Biochemist: The target is bacteriophage lambda head decoration protein D, from Aquificae.

Target sequence: MGVNGKIGEITVKEVQVVADVEHKPVIVTKNLLTGQGVLEAGSIIGKDLSTGDLVFYDPTAVDSTTGNPTQEPIGVLANLVDTDRQTLANVIVHGVVLKNALKVKAGTIDPTVLDALEAKTIWTI

Starting minibinder: SFDIEDLLQEGKDYAINDRGASEKLAEEIIDLIVDAIYNLYDDGYSEDELRKIMRKQINFLVNLFLQ

A model of the two together, with the target as the first chain:
């Protein structure tokens, strides 16, 4: 790993500061697991770590043996989707979302959930 | 019954007139929600229920794009 392996870090820091000022959302189409009912915009979308399915995120979902989370947040639903009628959903994977618009299937949205979203380049205000 | 296309136009007008979206952004917002609104319509949601849901969706998307 040469010194030029840090070129992106220097350029990225200066460029990221400029690019992040605008905070335009990045929305991609993803397939959600069917049968989850009607999901509202702002619903956090998680990935089930054992199946790869994209689900309405449940931060309380843990492996009963290990206590480890079974889902990882990956995005935020941009618009309402009836998962019994369609599988394709518009998912925010980068951007700034209103904190009070976020939803989880169970439990609460605590700092750990917000930190996981930030790790995925989704910030809240 | 009611005309779902009129309700979608009402939503577009709401995005522009009440929330300050450009016509282009309002069209993009309606395009994002139209399939979901039709699905709820097919499920028997009333005009008032759809209007409320649609405005909630539009508010979220306007805030997302205009912040």
């Amino acid at each position: 790993m040469g010194v030029n392996g840090k070129i992106g870090e220097i350029t990225v820091k200066e460029v990221q500061v400029v690019a992040d000022v605008e905070h335009k959302p990045v929305i991609v189409t993803k397939n959600l697991l069917t049968g989850q009912g009607v999901l509202e915009a702002g619903s956090i979308i998680g990935k089930d770590l054992s199946t790869g399915d994209l689900v309405f995120y449940d931060p309380t979902a843990v492996d009963s043996t290990t206590g480890n989370p079974t889902q990882e947040p990956i995005g935020v639903l941009a618009n309402l989707v009836d998962t019994d009628r369609q599988t394709l959903a518009n998912v925010i994977v980068h951007g700034v979302v209103l904190k009070n618009a976020l939803k989880v299937k169970a439990g609460t949205i605590d700092p750990t959930v917000l930190d996981a979203l930030e790790a995925k380049t989704i910030w809240t205000i | 019954s009611f005309d779902i296309e009129d309700l979608l136009q009402e939503g577009k007008d709401y995005a522009i007139n009440d929330r300050g979206a450009s016509e282009k952004l309002a069209e993009e917002i309606i395009d994002l929600i139209v399939d979901a609104i039709y699905n709820l319509y097919d499920d028997g949601y009333s005009e008032d229920e759809l209007r409320k849901i649609m405005r909630k969706q539009i508010n979220f998307l306007v805030n997302l794009f205009l912040q």

Structural biologist: All the structures and outcomes here are computed predictions, with no experimental check.

Biochemist: What does the binder swap L32V do?

Structural biologist: L32, in helix 2, touches target N90 and hydrogen-bonds through its backbone to target N79. The mutant is predicted to bind more weakly, and has no reliable placement on the target. Valine is shorter and branches next to the backbone, so it may lose reach and suit the helix less well. The starting design remains the template, the best design so far.

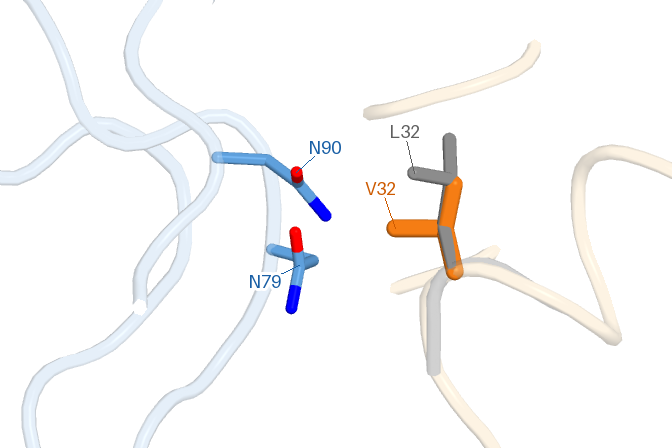
L32V beside target N79 and N90, overlaid on the template's pose, with the old side chain gray, the new one orange and target residues blue. In every panel, a dashed line is a polar contact in that particular model; a bond that most other predictions lack is treated as absent in the text.

Biochemist: And L61P, in helix 3?

Structural biologist: L61 rests against target A78. This swap is predicted to be damaging, leaving the pose uncertain. Proline lacks the backbone NH that a helix needs for hydrogen bonding, so it probably distorts this one.

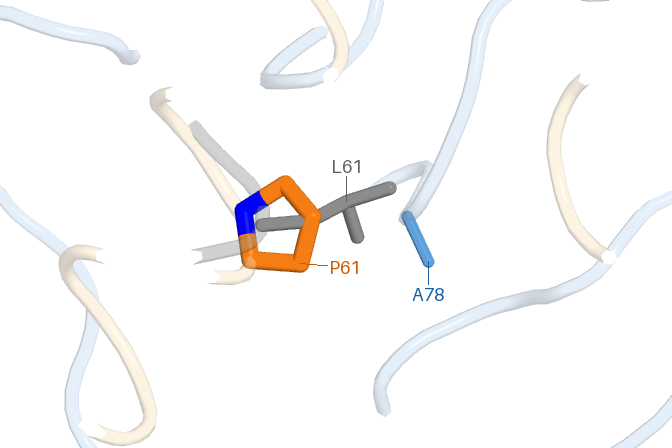
L61P near target A78, overlaid on the template's pose.

Biochemist: What about Q57D with L64K?

Structural biologist: Both sit in helix 3. Q57 touches target L80 and hydrogen-bonds to its backbone, while L64 lies against target P25 and I92. The modelled interaction gets weaker, with no dependable pose. Putting charges beside nonpolar groups is probably costly, though either swap could be responsible.

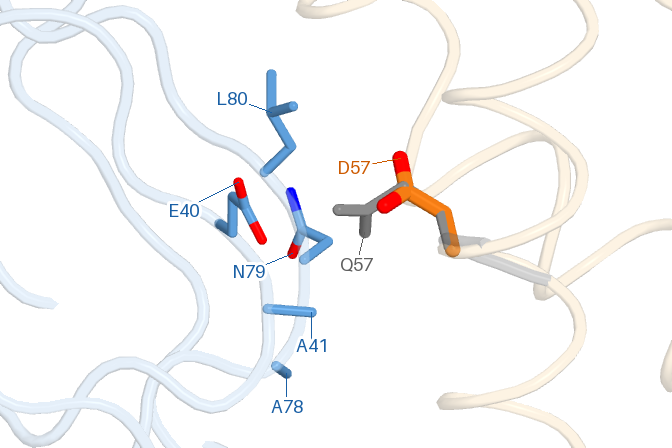
Q57D overlaid on the template's pose, near target E40, A41 and L80.

Biochemist: Suppose L32I is paired with F65L.

Structural biologist: L32 meets target N79 and N90, and F65, in helix 3, covers target P25 and I27. Weaker binding is predicted, and the new contacts are unclear. Isoleucine shares valine's early branching, and leucine offers less surface than a ring, so both may contribute.

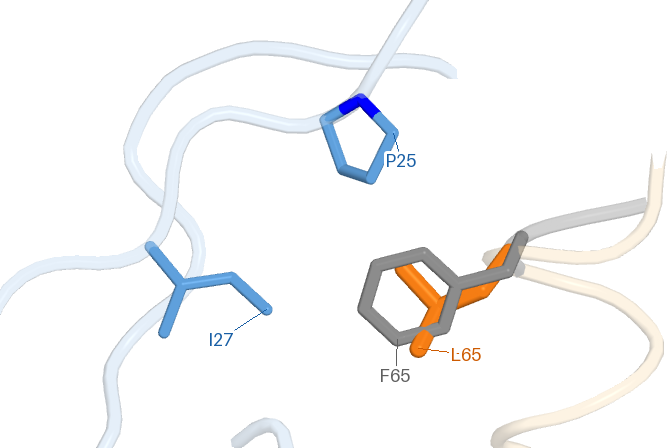
F65L beside target P25 and I27, overlaid on the template's pose.

Biochemist: How do N39S and D43K fare in helix 2?

Structural biologist: N39 touches target R85 and hydrogen-bonds to target Q86. D43 forms a salt bridge with that same arginine, but sits near the target's negative D82. The pair is predicted to be advantageous, and this mutant becomes the template.

S39 now hydrogen-bonds to target D82 while still touching R85, and K43 forms salt bridges with target D82 and D84. Elsewhere, binder L32 shifts its packing from target N90 to N79, binder L40 moves from target L80 to V38, and binder I53 picks up target L80. Turning repulsion into attraction plausibly helps, though the serine may matter too.

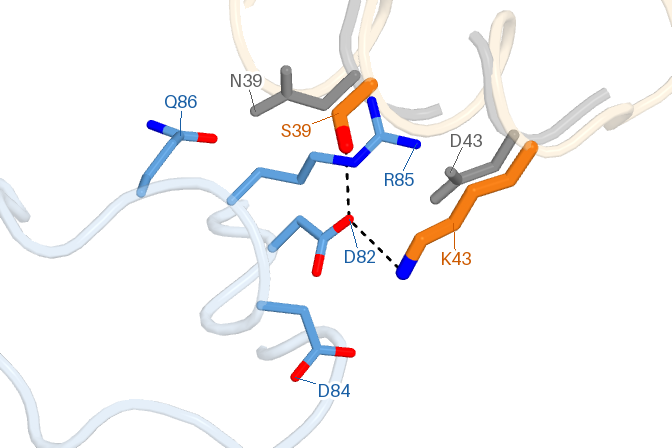
N39S and D43K with target D82, D84, R85 and Q86.

Biochemist: From there, what do A36M and K43Q do?

Structural biologist: A36, in helix 2, touches target L80, and K43 pairs with the two target aspartates. The modelled interaction gets much weaker, and no clear pose emerges. Glutamine cannot form salt bridges, and methionine may crowd a tight spot.

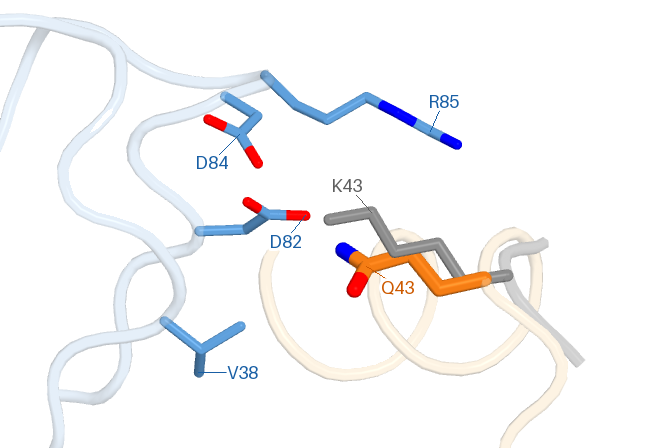
K43Q overlaid on the template's pose, near target D82, D84 and R85.

Biochemist: What about F60S together with Q67R?

Structural biologist: F60, in helix 3, nestles among target A41, G42, A78, I92 and A101. Q67, at the binder's tail, touches target V96 and hydrogen-bonds to its backbone. This mutant is predicted to bind far more weakly. Its placement is uncertain, but serine would probably leave that nonpolar pocket mostly empty. Arginine's share is unknown.

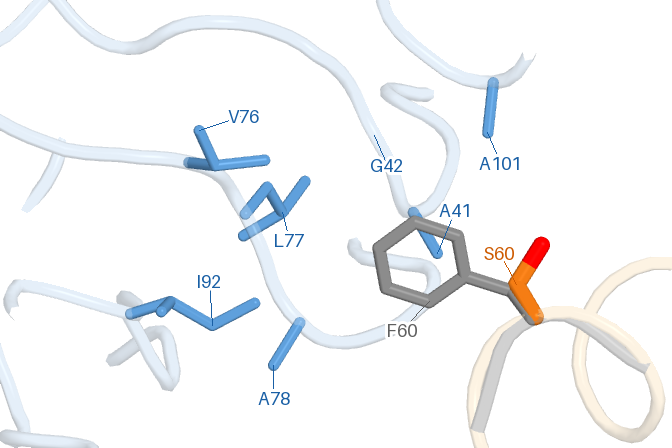
F60S overlaid on the template's pose, among target A41, G42, A78, I92 and A101.

Biochemist: And N17E, over in helix 1?

Structural biologist: N17 has no lasting contact with the target. The swap is predicted to be tolerated, with essentially no change, and is not carried forward. E17 also stays off the interface, which likely explains this, although binder L40 regains contact with target L80.

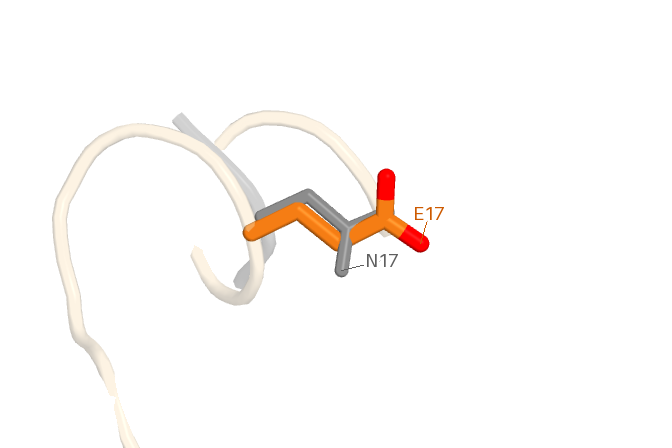
N17E, with no target residue close enough to be drawn.

Biochemist: What happens with Q57F and Q67K?

Structural biologist: Both glutamines hydrogen-bond to the target's backbone, Q57 at target A41 and L80, and Q67 at target V96. The combination is predicted to be highly damaging, and the binder finds no convincing position. Phenylalanine's side chain cannot make such bonds and lysine may be a poor substitute, but their effects aren't separated.

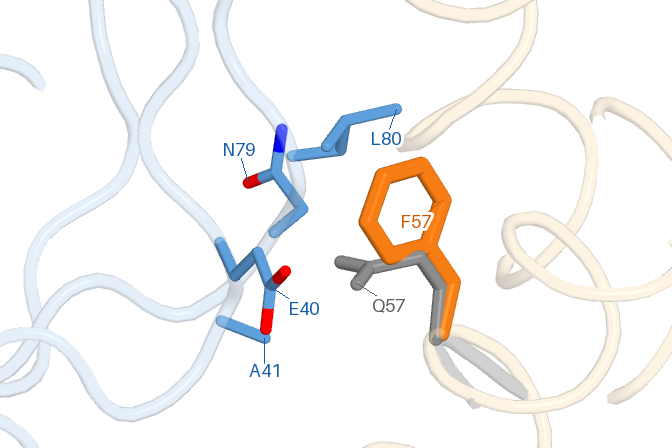
Q57F near target E40, A41, N79 and L80, overlaid on the template's pose.

Biochemist: How about A36M with S39N?

Structural biologist: A36 sits against target L80, while S39 hydrogen-bonds to target D82 and touches R85. Predicted binding is much weaker, without a trustworthy pose. Both swaps add bulk to one face of helix 2, which may hold it away from the target.

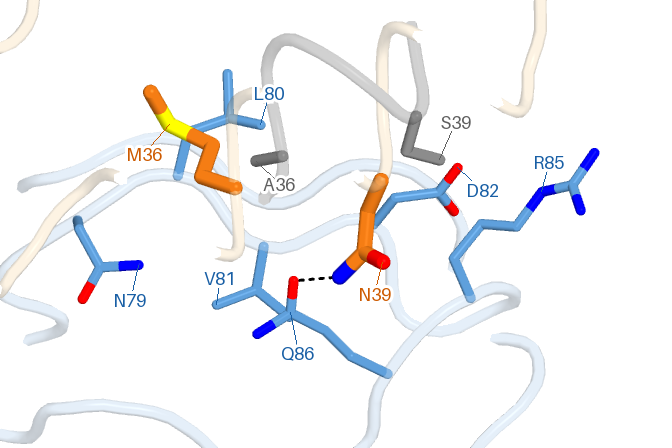
S39N and A36M with target L80, D82, R85 and Q86.

Biochemist: And K56E plus L64N, in helix 3?

Structural biologist: K56 makes a salt bridge with target E40, and L64 contacts target P25 and I92. The modelled interaction weakens sharply. The new contacts can't be read reliably, but glutamate would likely repel target E40, and polar asparagine is a poor match for a greasy patch.

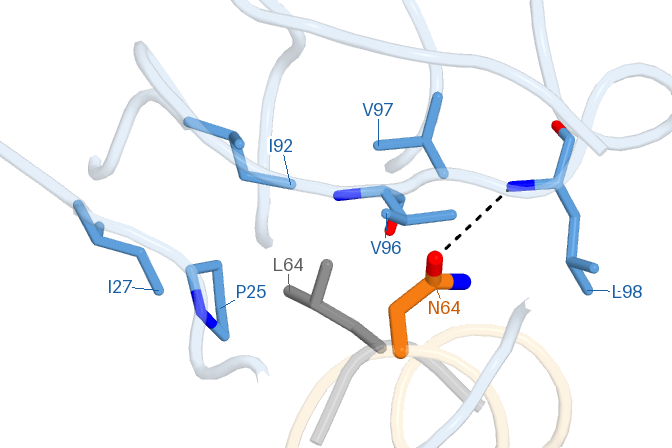
L64N among target P25, I27, I92 and V96.

Biochemist: What do D35E and L40F do?

Structural biologist: In helix 2, D35 only grazes target Q86, and L40 leans on target V38. Together the swaps are predicted to be very damaging, with no settled pose. The ring may be too bulky here, though a cost from the longer acid can't be excluded.

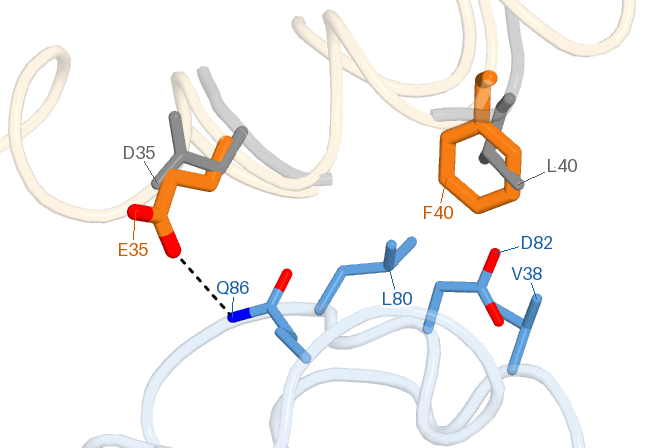
L40F and D35E with target V38, L80, D82 and Q86.

Biochemist: What about K43Q alone?

Structural biologist: K43 bridges to target D82 and D84. The mutant is predicted to bind much more weakly, and its position becomes uncertain. Glutamine is polar but neutral, so the positive charge appears to be what counts. This swap could also account for the earlier A36M and K43Q result without any help from methionine.

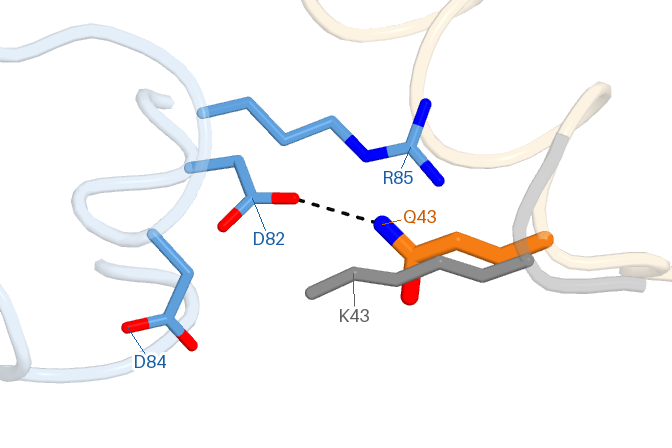
K43Q beside target D82, D84 and R85.

Biochemist: Suppose D35E comes with F60H.

Structural biologist: D35 brushes target Q86, and F60 occupies the pocket around target A78 and I92. The modelled interaction gets far weaker, and no pose is dependable. Histidine keeps a ring but is smaller and more polar, which may suit that pocket poorly. D35E is again present, so the cause stays open.

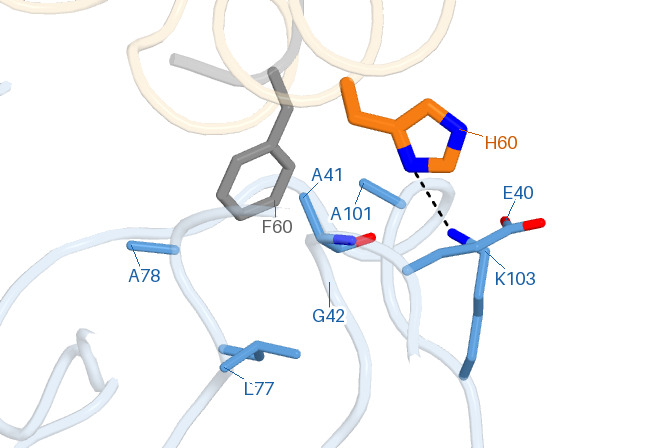
F60H among target A41, G42, A78 and A101.

Biochemist: How does I53F with L66Q fare?

Structural biologist: Both are in helix 3, where I53 touches target L80 and L66 has no consistent target partner. The pair is predicted to be severely damaging, leaving the placement unresolved. Phenylalanine might crowd the interface, or glutamine might unsettle the binder's own fold. The contacts don't decide it.

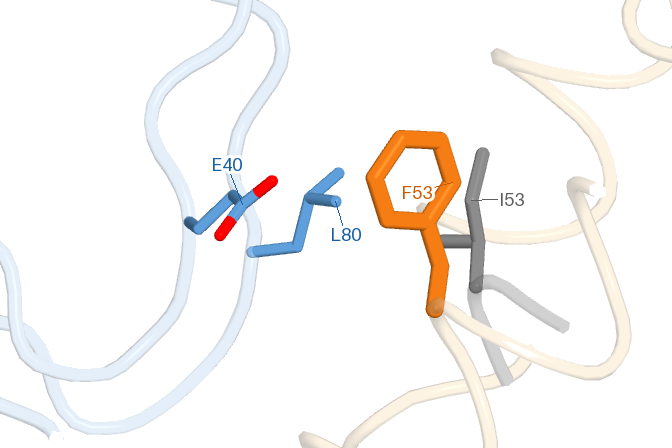
I53F near target E40 and L80.

Biochemist: And K12I with L32M?

Structural biologist: K12, in helix 1, makes no persistent target contact. L32 touches target N79 and hydrogen-bonds to it through the binder's backbone. This mutant is predicted to bind much more tightly and becomes the template.

M32 lies against both target N79 and N90, binder I12 stays off the interface, and binder S39 stops packing against target R85. Methionine's long, unbranched chain may follow this surface better than leucine, valine or isoleucine. K12I could also help indirectly through the fold, so neither gets sole credit.

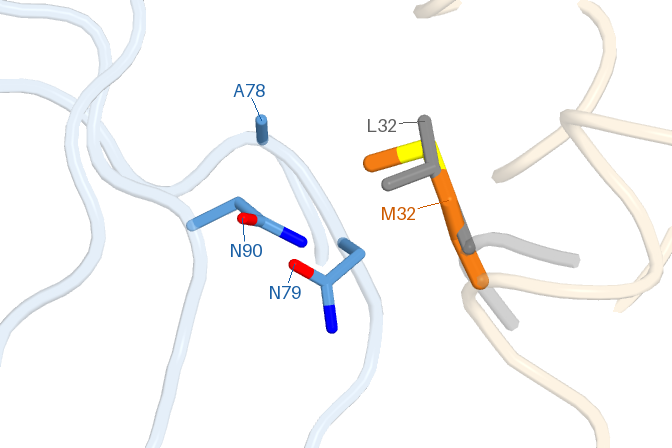
L32M with target A78, N79 and N90.

Biochemist: What happens with L40F and F65Y?

Structural biologist: L40 contacts target V38, and F65 lies over target P25 and I27. A much weaker interaction is modelled, with no well-defined pose. Tyrosine may bury a hydroxyl against nonpolar groups, and L40F may crowd its neighbours, but neither is seen alone.

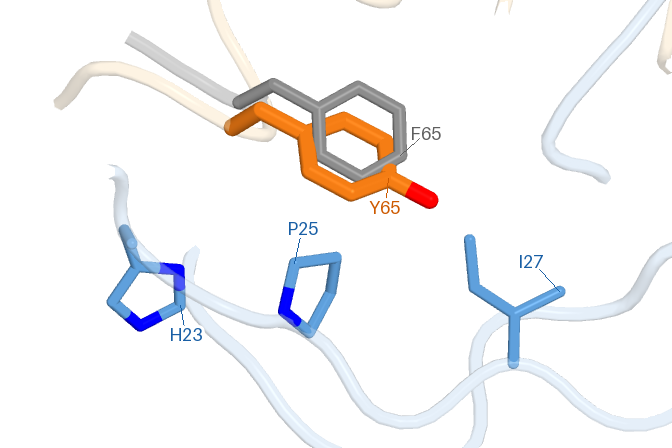
F65Y beside target H23, P25 and I27.

Biochemist: What about S39P with F60I?

Structural biologist: In this template S39 hydrogen-bonds to target D82 and R85, while F60 fills the pocket by target A78. The swaps are predicted to be strongly damaging, and the binder can't be placed reliably. Proline removes the hydroxyl and may kink helix 2, while isoleucine probably cannot fill the ring's space.

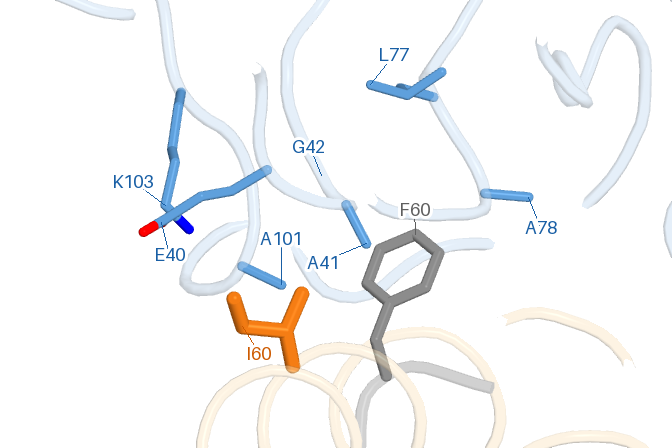
F60I among target A41, G42, A78 and A101.

Biochemist: And A36G?

Structural biologist: A36 has its methyl group against target L80. The modelled interaction gets stronger, and the swap is kept. G36 only skims target L80 and Q86, but binder L40 gains contact with target L80, and binder K43 with target R85. Meanwhile binder I37 and I53 lose target L80, binder M32 stops packing against target N79, and binder K56 approaches the similarly charged target K103. Removing the methyl may let helix 2 settle more favorably, though such mixed changes don't fully explain the gain.

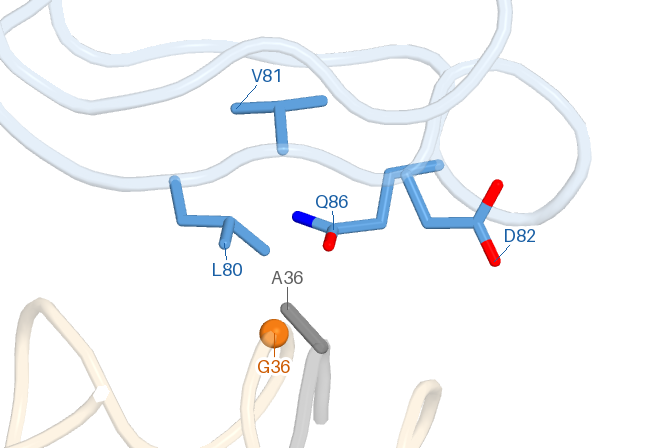
A36G with target L80, V81, D82 and Q86.

Biochemist: Which design comes out best overall?

Structural biologist: That mutant, carrying K12I, L32M, A36G, N39S and D43K. It is predicted to bind far more tightly than the starting design, and its interface is modelled with confidence.

Final sequence: SFDIEDLLQEGIDYAINDRGASEKLAEEIIDMIVDGIYSLYDKGYSEDELRKIMRKQINFLVNLFLQ

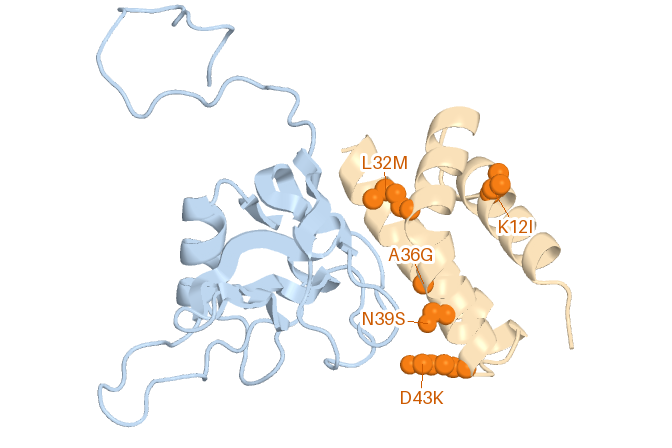
The final complex, with the target pale blue, the binder pale orange and side chains that differ from the start as orange spheres.

Biochemist: So what does this target want from a binder?

Structural biologist: The predictions favor two helices with different jobs. Helix 3 supplies the nonpolar contacts: F60 in the pocket of target A41, G42, A78, I92 and A101, L61 on target A78, and L64 and F65 over target P25, I27 and I92. Around these, binder K56 pairs with target E40, binder N63 touches target L98, and binder Q57 and Q67 hydrogen-bond to the target's backbone.

Helix 2 supplies charge and close fit. The best-isolated preferences are for a positive residue at binder position 43, facing target D82 and D84, and for glycine over alanine at 36. The favored design also has a flexible methionine at 32, a small hydrogen-bonding serine at 39, leucine at 40, and D42 paired with target R85.

The predictions argue against proline in these helices, early branching at binder position 32, added bulk at 36, 39, 40 or 53, smaller or more polar residues at 60, 64 and 65, and replacing K56 or the two glutamines. Most of those warnings come from paired swaps, so they are less certain for any single position.